# Mutating a minibinder against ectoine dioxygenase

The starting design was a 63-residue minibinder that set a helix and part of a β-sheet against a loop-rich surface of ectoine dioxygenase from Pseudomonadota.

Target sequence: MLDREQIDLYKSQGYIIPDYKIPSDVLNSIDRRITKLLEDNPQYIDNCPALLREDINFAKFCDAPGLLDIVSQLIGPNIALWNMSFFGKPAFKGKATPWHQDGEYWPIRPLATCTVWIAIDDSTSENGCVEVIPGSHKKRTLYKHKHNPSESLTLNEELLESEFNKADAVSLELTKGQISLHDVYLMHGSKPNISRYTRRGITLRLMPTSSLFSRDLADEMHRNNKKKGKLNLSEHPVLLLRGEDVCGENKFVNYN

Starting binder: MKITLDLDLEEFRKVLRLFIFKEGLNYFPGEDENGQVYELESKDYRARFYINGDKYRFVLEEK

Here is the predicted structure of the unmutated complex.
């Protein structure tokens, strides 16, 4: 659980690393499921953007003891899961992730998500941990991005260098099983992994149910998407994890 | 100017939906002395949506 100072830090700086670890049996299950996924789908070695579309049972990892209690302190008691992703940086050849803000193509309104990053391996400055710009979420705006289709990057969009100062960056170093939580507007990225230490993580993309996951907006975004290869989110599974649907128009799938 | 409405659930949802697609709003779930709150904030106004059990309140306040 977060204390009040930690909750205030999340609000002021846009992220928090709680004194919490995923229980080892849950983490081992995550590791086995990800290992199996990558064996069957080598194309996902750097990134699997939609774990729930590969296997809805990935959602069970949100039930890790204490995890959703922490999330509820940040986004309230009515919580939906709308996506889970895998991010990998293999030893020696892990790709950089350019500086960016999440959510430009997310059909969630208001844009109010909280992302949990779960460290499957130690995540350090040496092996390409997440870096953030503290406080960059405060204006609640998506800054200008440019298209960068480089194959050396895990994402095709990057923030314009004029929108932020890399000197302000802070490394989110995590030991195996630790988590970080960050606001949807927080600027973040990561360097390449040229070390001998593989860095794997998964994200849980959580939203308050006072926001709508709009399938009509998802369809519109997909039709108007100038970047091919983006998933159409209109059929994406969304799961109610806690509480009720506050806005009253979200459509959930059952998970058992 | 300050407007306060005590609403049932369906009225609350109708009011909330008026703000869902507004661009440039800050969204802050939290709690204050009046209970659980979802706050949407713009340059000119603050809209607060309170949920207390089965009671719902909307507060619109000019900044």
């Amino acid at each position: 659980m977060l204390d009040r100072e930690q909750i205030d830090l999340y609000k002021s700086q846009g992220y928090i690393i709680p004194d919490y670890k995923i229980p080892s049996d849950v983490l081992n299950s995550i590791d086995r499921r990800i290992t199996k996924l990558l064996e069957d789908n080598p194309q996902y070695i750097d990134n699997c953007p939609a774990l729930l579309r590969e296997d809805i049972n990935f959602a069970k990892f949100c039930d890790a003891p204490g995890l959703l209690d922490i999330v509820s302190q940040l986004i309230g008691p009515n919580i939906a899961l709308w996506n889970m992703s895998f991010f990998g940086k293999p030893a020696f050849k892990g790709k950089a992730t350019p500086w960016h803000q999440d959510g430009e193509y997310w059909p969630i309104r208001p844009l109010a998500t909280c992302t949990v990053w779960i460290a499957i391996d130690d995540s350090t400055s040496e092996n390409g941990c997440v870096e953030v710009i503290p406080g960059s979420h405060k204006k609640r705006t998506l800054y200008k991005h440019k298209h960068n289709p480089s194959e050396s990057l895990t994402l095709n969009e990057e923030l314009l260098e004029s929108e932020f100062n890399k000197a302000d960056a802070v490394s989110l170093e995590l030991t195996k099983g630790q988590i970080s939580l960050h606001d949807v507007y927080l600027m973040h990225g990561s360097k390449p992994n040229i070390s001998r230490y593989t860095r794997r993580g998964i994200t849980l993309r959580l939203m308050p149910t006072s926001s709508l996951f709009s399938r009509d907006l998802a369809d519109e975004m997909h039709r108007n998407n100038k970047k091919k290869g983006k998933l159409n989110l209109s059929e994406h599974p969304v799961l109610l994890l806690r509480g009720e649907d506050v806005c009253g128009e979200n459509k959930f799938v059952n998970y058992n | 100017m300050k407007i306060t409405l005590d609403l049932d659930l369906e009225e609350f949802r109708k009011v909330l939906r008026l703000f869902i697609f507004k661009e440039g709003l800050n969204y802050f779930p939290g709690e204050d002395e009046n209970g659980q709150v979802y706050e949407l904030e713009s340059k000119d106004y603050r809209a607060r949506f309170y949920i207390n059990g089965d009671k719902y309140r909307f507060v619109l306040e000019e900044k």

On the binder's helix, Arg13 and Arg17 hydrogen-bonded to the backbone of the target's Asp245–Glu249 loop. Nearby, binder Ile20 and Phe21 leaned on target Arg109 and Leu212. From the sheet, binder Tyr27 reached target Pro110, Ala112 and Ser210.

All structures here were modeled, so every effect on binding is a prediction, not a measurement. Each mutant was compared with its parent sequence, the best design up to that point.

## P29L

Predicted affinity rose sharply with P29L. On the binder's second strand, Pro29 had rested on target Ile75, whereas the backbone of Leu29 hydrogen-bonded to target Lys11. The binder shifted, pairing its Gly24 backbone with that of target Leu111. Proline lacks an amide hydrogen and fits strands poorly, so removing it may have let this strand settle. The mutant became the parent sequence.

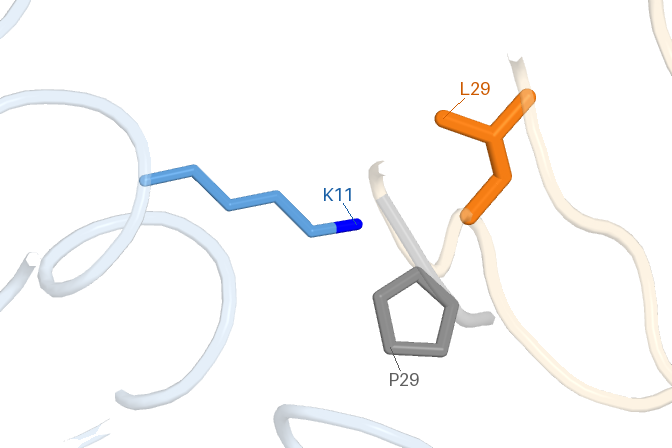
P29L beside target Lys11, with the old binder laid onto the new pose, the old side chain gray, the new one orange and the target blue. These views use one predicted model apiece and draw its polar contacts as dashes; the text follows the consensus of the predictions, so the two can differ.

## F21N, N26K and Q36F

Together, F21N, N26K and Q36F were predicted to impair binding and were dropped. The binder moved, and its position 26 traded hydrogen bonds with target Leu111, Ser210 and Ser211 for contact with Arg140. Binder Asn21 lost phenylalanine's contact with target Leu212. These losses apparently outweighed anything binder Phe36 gained along target Leu74–Gly76.

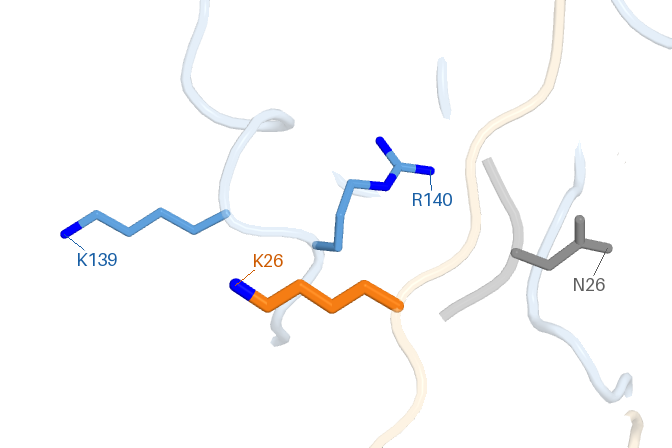
N26K near target Lys139 and Arg140, with the binders superimposed.

## D8S and I20L

The mutant carrying D8S and I20L was expected to be a stronger binder, and both mutations were kept. Binder Leu20 retained isoleucine's contact with target Leu212 and also reached Cys247 and Glu249, while binder Glu23 gained a salt bridge to target Arg109. Leucine generally suits helices better and seems the likelier contributor, since the binder's loop position 8 never settled against the target, but neither mutation was tested alone.

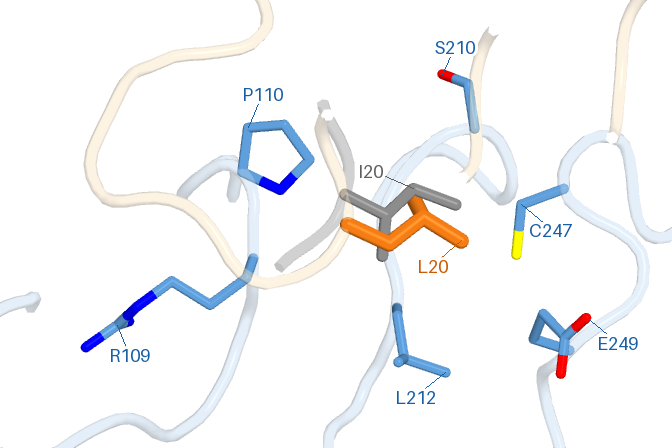
I20L among target Arg109, Leu212, Cys247 and Glu249.

## L20I, Q36F and D54N

Predicted affinity fell steeply with L20I, Q36F and D54N, so the parent sequence stood. Binder Ile20 no longer reached target Cys247 or Glu249, and binder Gly24 lost its pairing with target Leu111. Binder Phe36 met target Pro77 just as glutamine had, and loop position 54 stayed outside the interface.

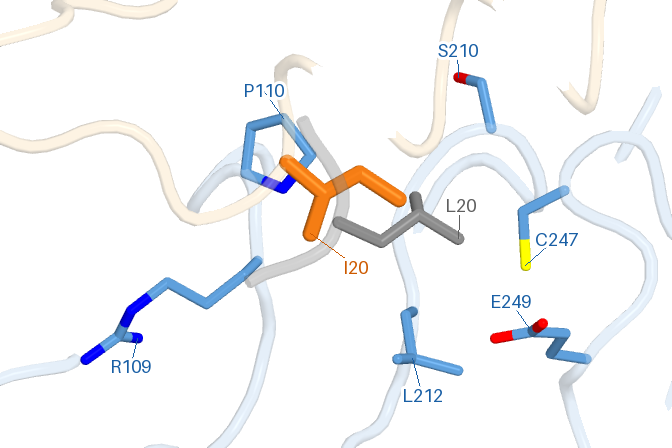
L20I with target Arg109, Leu212, Cys247 and Glu249.

## L20F, L29E and Y56S

Combining L20F, L29E and Y56S was predicted to destabilize the complex severely. The replaced residues had engaged target Leu212, Lys11 and Glu244, respectively. The mutant could not be placed reliably, so contacts cannot explain the result, and it was discarded.

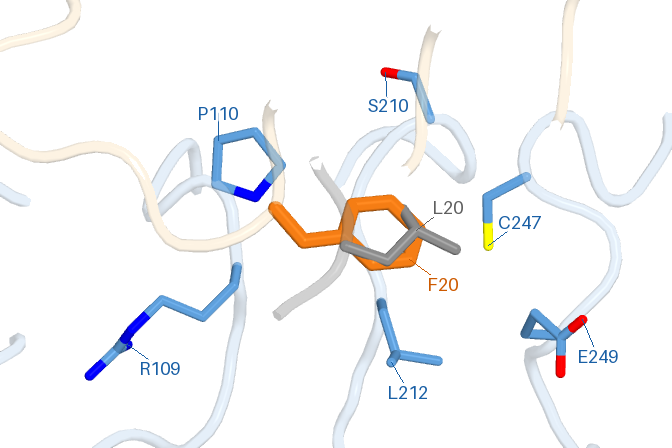
L20F with target Arg109, Pro110 and Leu212.

## N26K

On its own, N26K decreased predicted affinity and was not kept. Binder Asn26 had touched target Pro110 and hydrogen-bonded to Leu111, Ser210 and Ser211. Lysine found no lasting partner, and the binder shifted. A long, charged side chain probably suits this uncharged patch poorly.

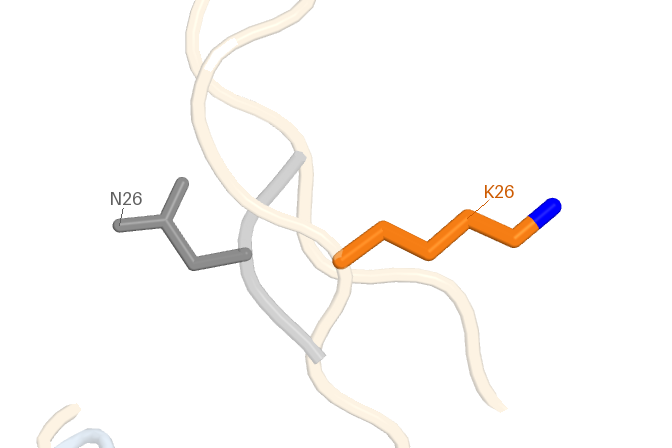
N26K, with the old binder laid onto the new pose.

## N26Y, Y27Q and E41N

The trio N26Y, Y27Q and E41N was predicted to improve binding and gave the next parent sequence. Binder Tyr26 lay against target Pro110, Ala112 and Ser210, keeping a hydrogen bond to Ser210 while giving up those to Leu111 and Ser211. A ring with a polar tip plausibly suits this partly nonpolar surface, though its effect was not isolated. Binder positions 27 and 41 both let go of target Arg140, the latter surrendering a salt bridge. Binder Leu20 also withdrew from target Cys247 and Glu249, where binder Arg17 gained contacts.

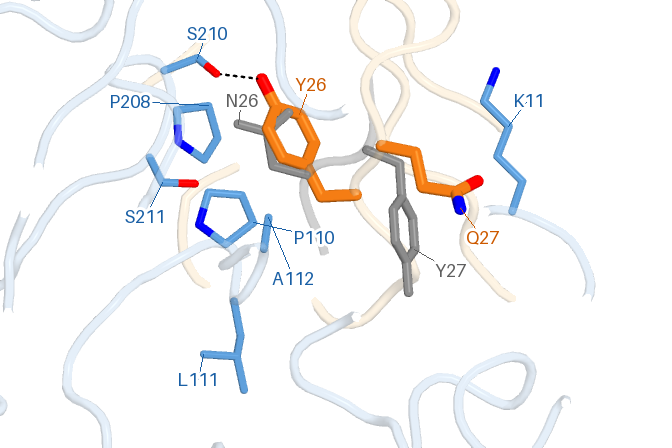
N26Y and Y27Q with target Lys11, Pro110, Ala112 and Ser210.

## R17K, G24E and Y26K

A much weaker binder was expected from R17K, G24E and Y26K, and the parent sequence stayed. Binder Lys17 preserved the salt bridge to target Glu249 but lost arginine's hydrogen bond to the Cys247 backbone. In a shifted pose, binder Lys26 left the target's Pro110 patch for Arg140, and binder Glu24 found no steady partner.

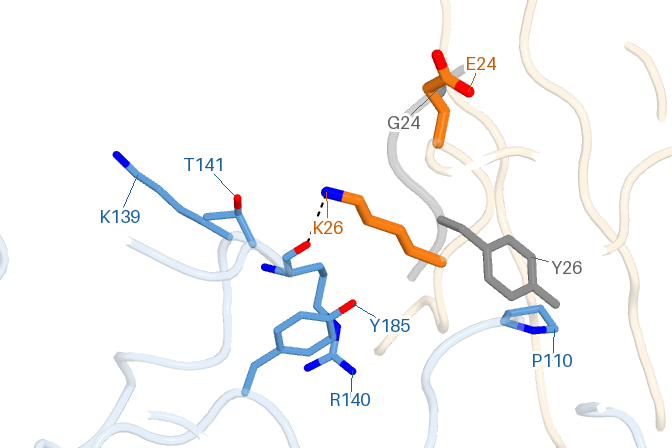
Y26K and G24E near target Pro110, Arg140 and Tyr185, with the binders superimposed.

## R13Y and Y26M

Predicted affinity decreased greatly with R13Y and Y26M, and neither was retained. The pair removed both the arginine bonded to target Asp245 and Val246 and the tyrosine bonded to target Ser210. The modeled placement was too uncertain to show what the replacements did.

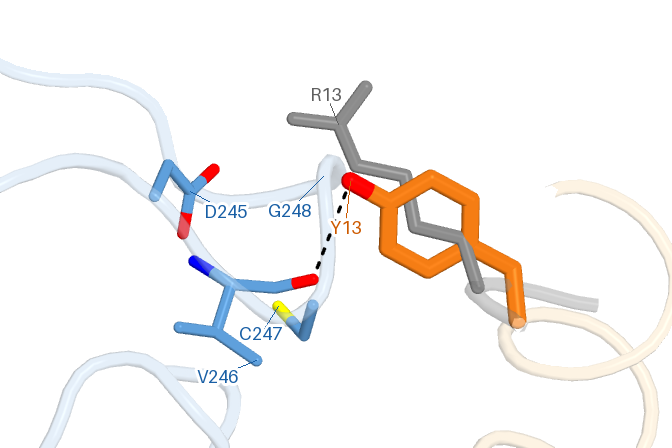
R13Y with target Asp245 through Gly248.

## S8D, L20I and Y26Q

S8D, L20I and Y26Q were predicted to impair binding heavily and were set aside. Binder Gln26 kept tyrosine's partners and even added hydrogen bonds to target Leu111 and Ser211. However, binder Ile20 lost leucine's hold on target Arg109 and Leu212, while position 8 remained out of contact. Extra hydrogen bonds may not have made up for the lost nonpolar packing.

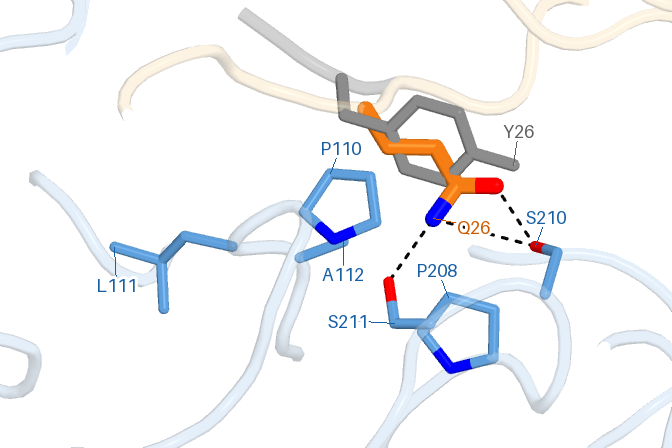
Y26Q among target Pro110, Leu111, Ser210 and Ser211.

## R17Y, F21S and L25E

With R17Y, F21S and L25E, predicted affinity fell far below that of the parent sequence, which was retained. Binder Tyr17 lost arginine's bonds to target Cys247 and Glu249, and the small binder Ser21 no longer reached target Arg109. Binder Glu25 touched target Arg140 as leucine had, forming no salt bridge despite the opposite charges.

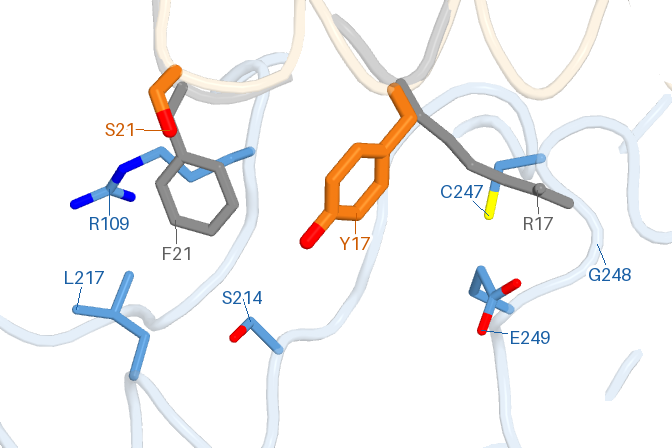
R17Y and F21S with target Arg109, Cys247 and Glu249.

## R13N, L20F and F21Y

The R13N, L20F and F21Y mutant was expected to be a far weaker binder and went no further. Binder Asn13 bonded to target Cys247 and Glu249 instead of Asp245 and Val246, perhaps for lack of reach. The bulkier binder Phe20 exchanged target Leu212 for Pro110 and Leu111, and binder Tyr21 came away from target Arg109.

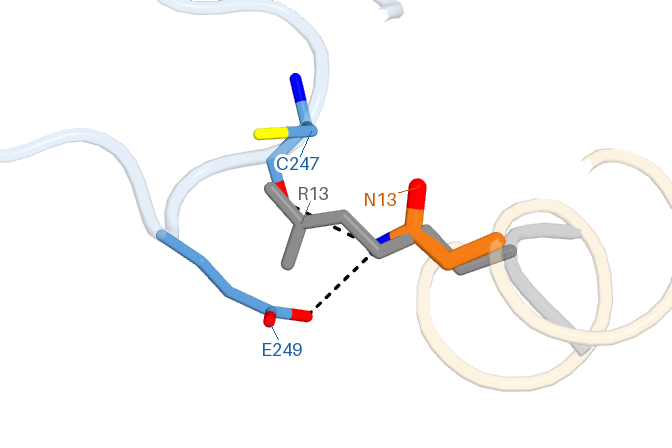
R13N beside target Cys247 and Glu249, with the binders superimposed.

## N41E and I51R

N41E and I51R were predicted to destabilize the complex and were left behind. On the binder's fourth strand, Ile51 had rested against target Val246, whereas Arg51 formed a salt bridge with target Glu244. Binder Glu41 only grazed target Arg140. The new charge pair may have been worth less than the hydrophobic contact it replaced.

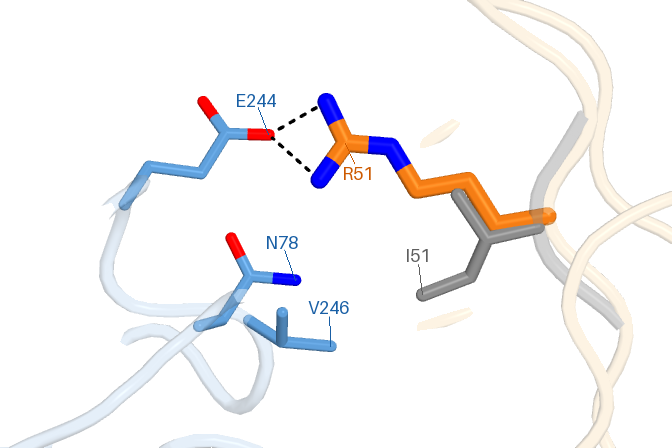
I51R near target Asn78, Glu244 and Val246.

## L20I and Y26T

A large fall in predicted affinity followed L20I and Y26T, leaving the parent sequence unchanged. Binder Thr26 still touched target Pro110 and Ala112 but lost Ser210, probably because it is so short. Binder Tyr38 also lost its hydrogen bond to target Ile75. Binder Ile20 kept leucine's partners, though its β-branched shape could still have contributed.

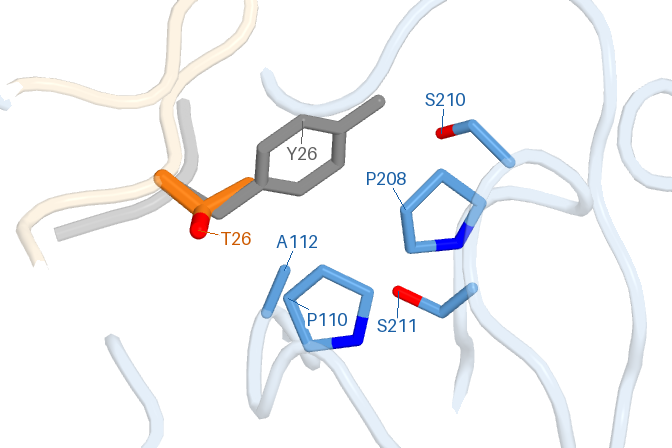
Y26T with target Pro110, Ala112 and Ser210.

## L20I, G30D and Q36F

L20I, G30D and Q36F were predicted to impair binding greatly, and none was adopted. The binder shifted, its Asp30 backbone bonding to target Lys11 and its position 36 moving from target Pro77 to Ile75 and Pro208. The likely cost lay elsewhere: binder Ile20 lost target Leu212, and binder Tyr26 slipped off target Pro110.

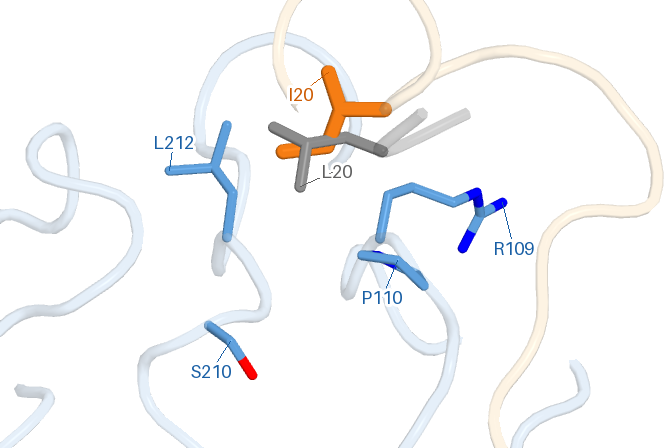
L20I among target Arg109, Pro110, Ser210 and Leu212.

## R13Y

R13Y alone sharply decreased predicted affinity and was rejected. Binder Tyr13 still lay along target Val246–Gly248, but arginine's hydrogen bonds to the Asp245 and Val246 backbone were gone. This suggests that covering the loop is not enough, and that its carbonyls favor arginine's flexible reach and multiple hydrogen-bond donors.

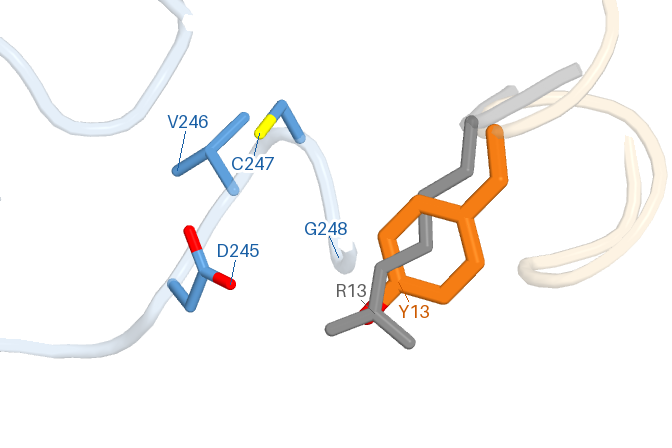
R13Y beside target Asp245, Val246, Cys247 and Gly248.

## What this target wants from a binder

The best design carried D8S, I20L, N26Y, Y27Q, P29L and E41N. Its interface was modeled with confidence, and it was expected to be a much stronger binder than the starting design.

Final binder: MKITLDLSLEEFRKVLRLFLFKEGLYQFLGEDENGQVYELNSKDYRARFYINGDKYRFVLEEK

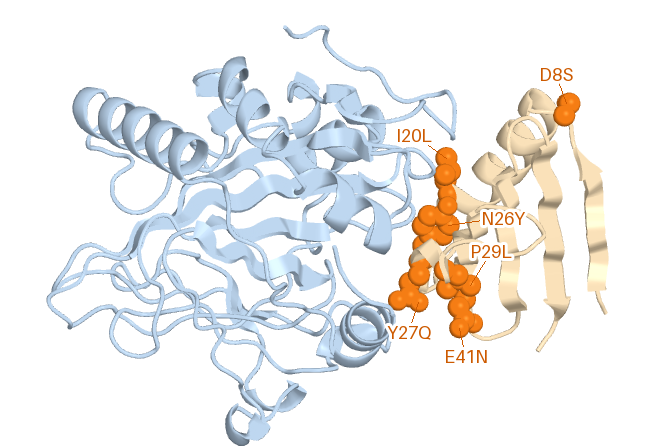
The final complex, with the target pale blue, the binder pale orange and the mutated side chains as orange spheres.

On the binder's helix, the predictions favored arginines at positions 13 and 17, bonded to the target's Asp245–Glu249 loop, with the cleanest evidence for Arg13. They also favored leucine at position 20 against target Arg109 and Leu212, with binder Phe21 beside it. Binder Leu16, never mutated, added contact with target Ser210, Val246 and Cys247.

On the sheet, they favored leucine over proline at position 29, tyrosine at 26 against target Pro110, Ala112 and Ser210, and a hydrophobic residue at 51 against target Val246. Binder Phe28, Gln36 and Tyr38 covered the target's Gln73–Pro77 stretch.

The clearest choices to avoid were tyrosine at binder position 13, lysine at 26 and proline at 29. Replacing Leu20 or putting phenylalanine at 36 always accompanied lower predicted affinity, though only in combination with other mutations. New contacts seldom compensated for disturbing the binder's hold on the target's Asp245–Glu249 loop or its Pro110 and Ser210 patch.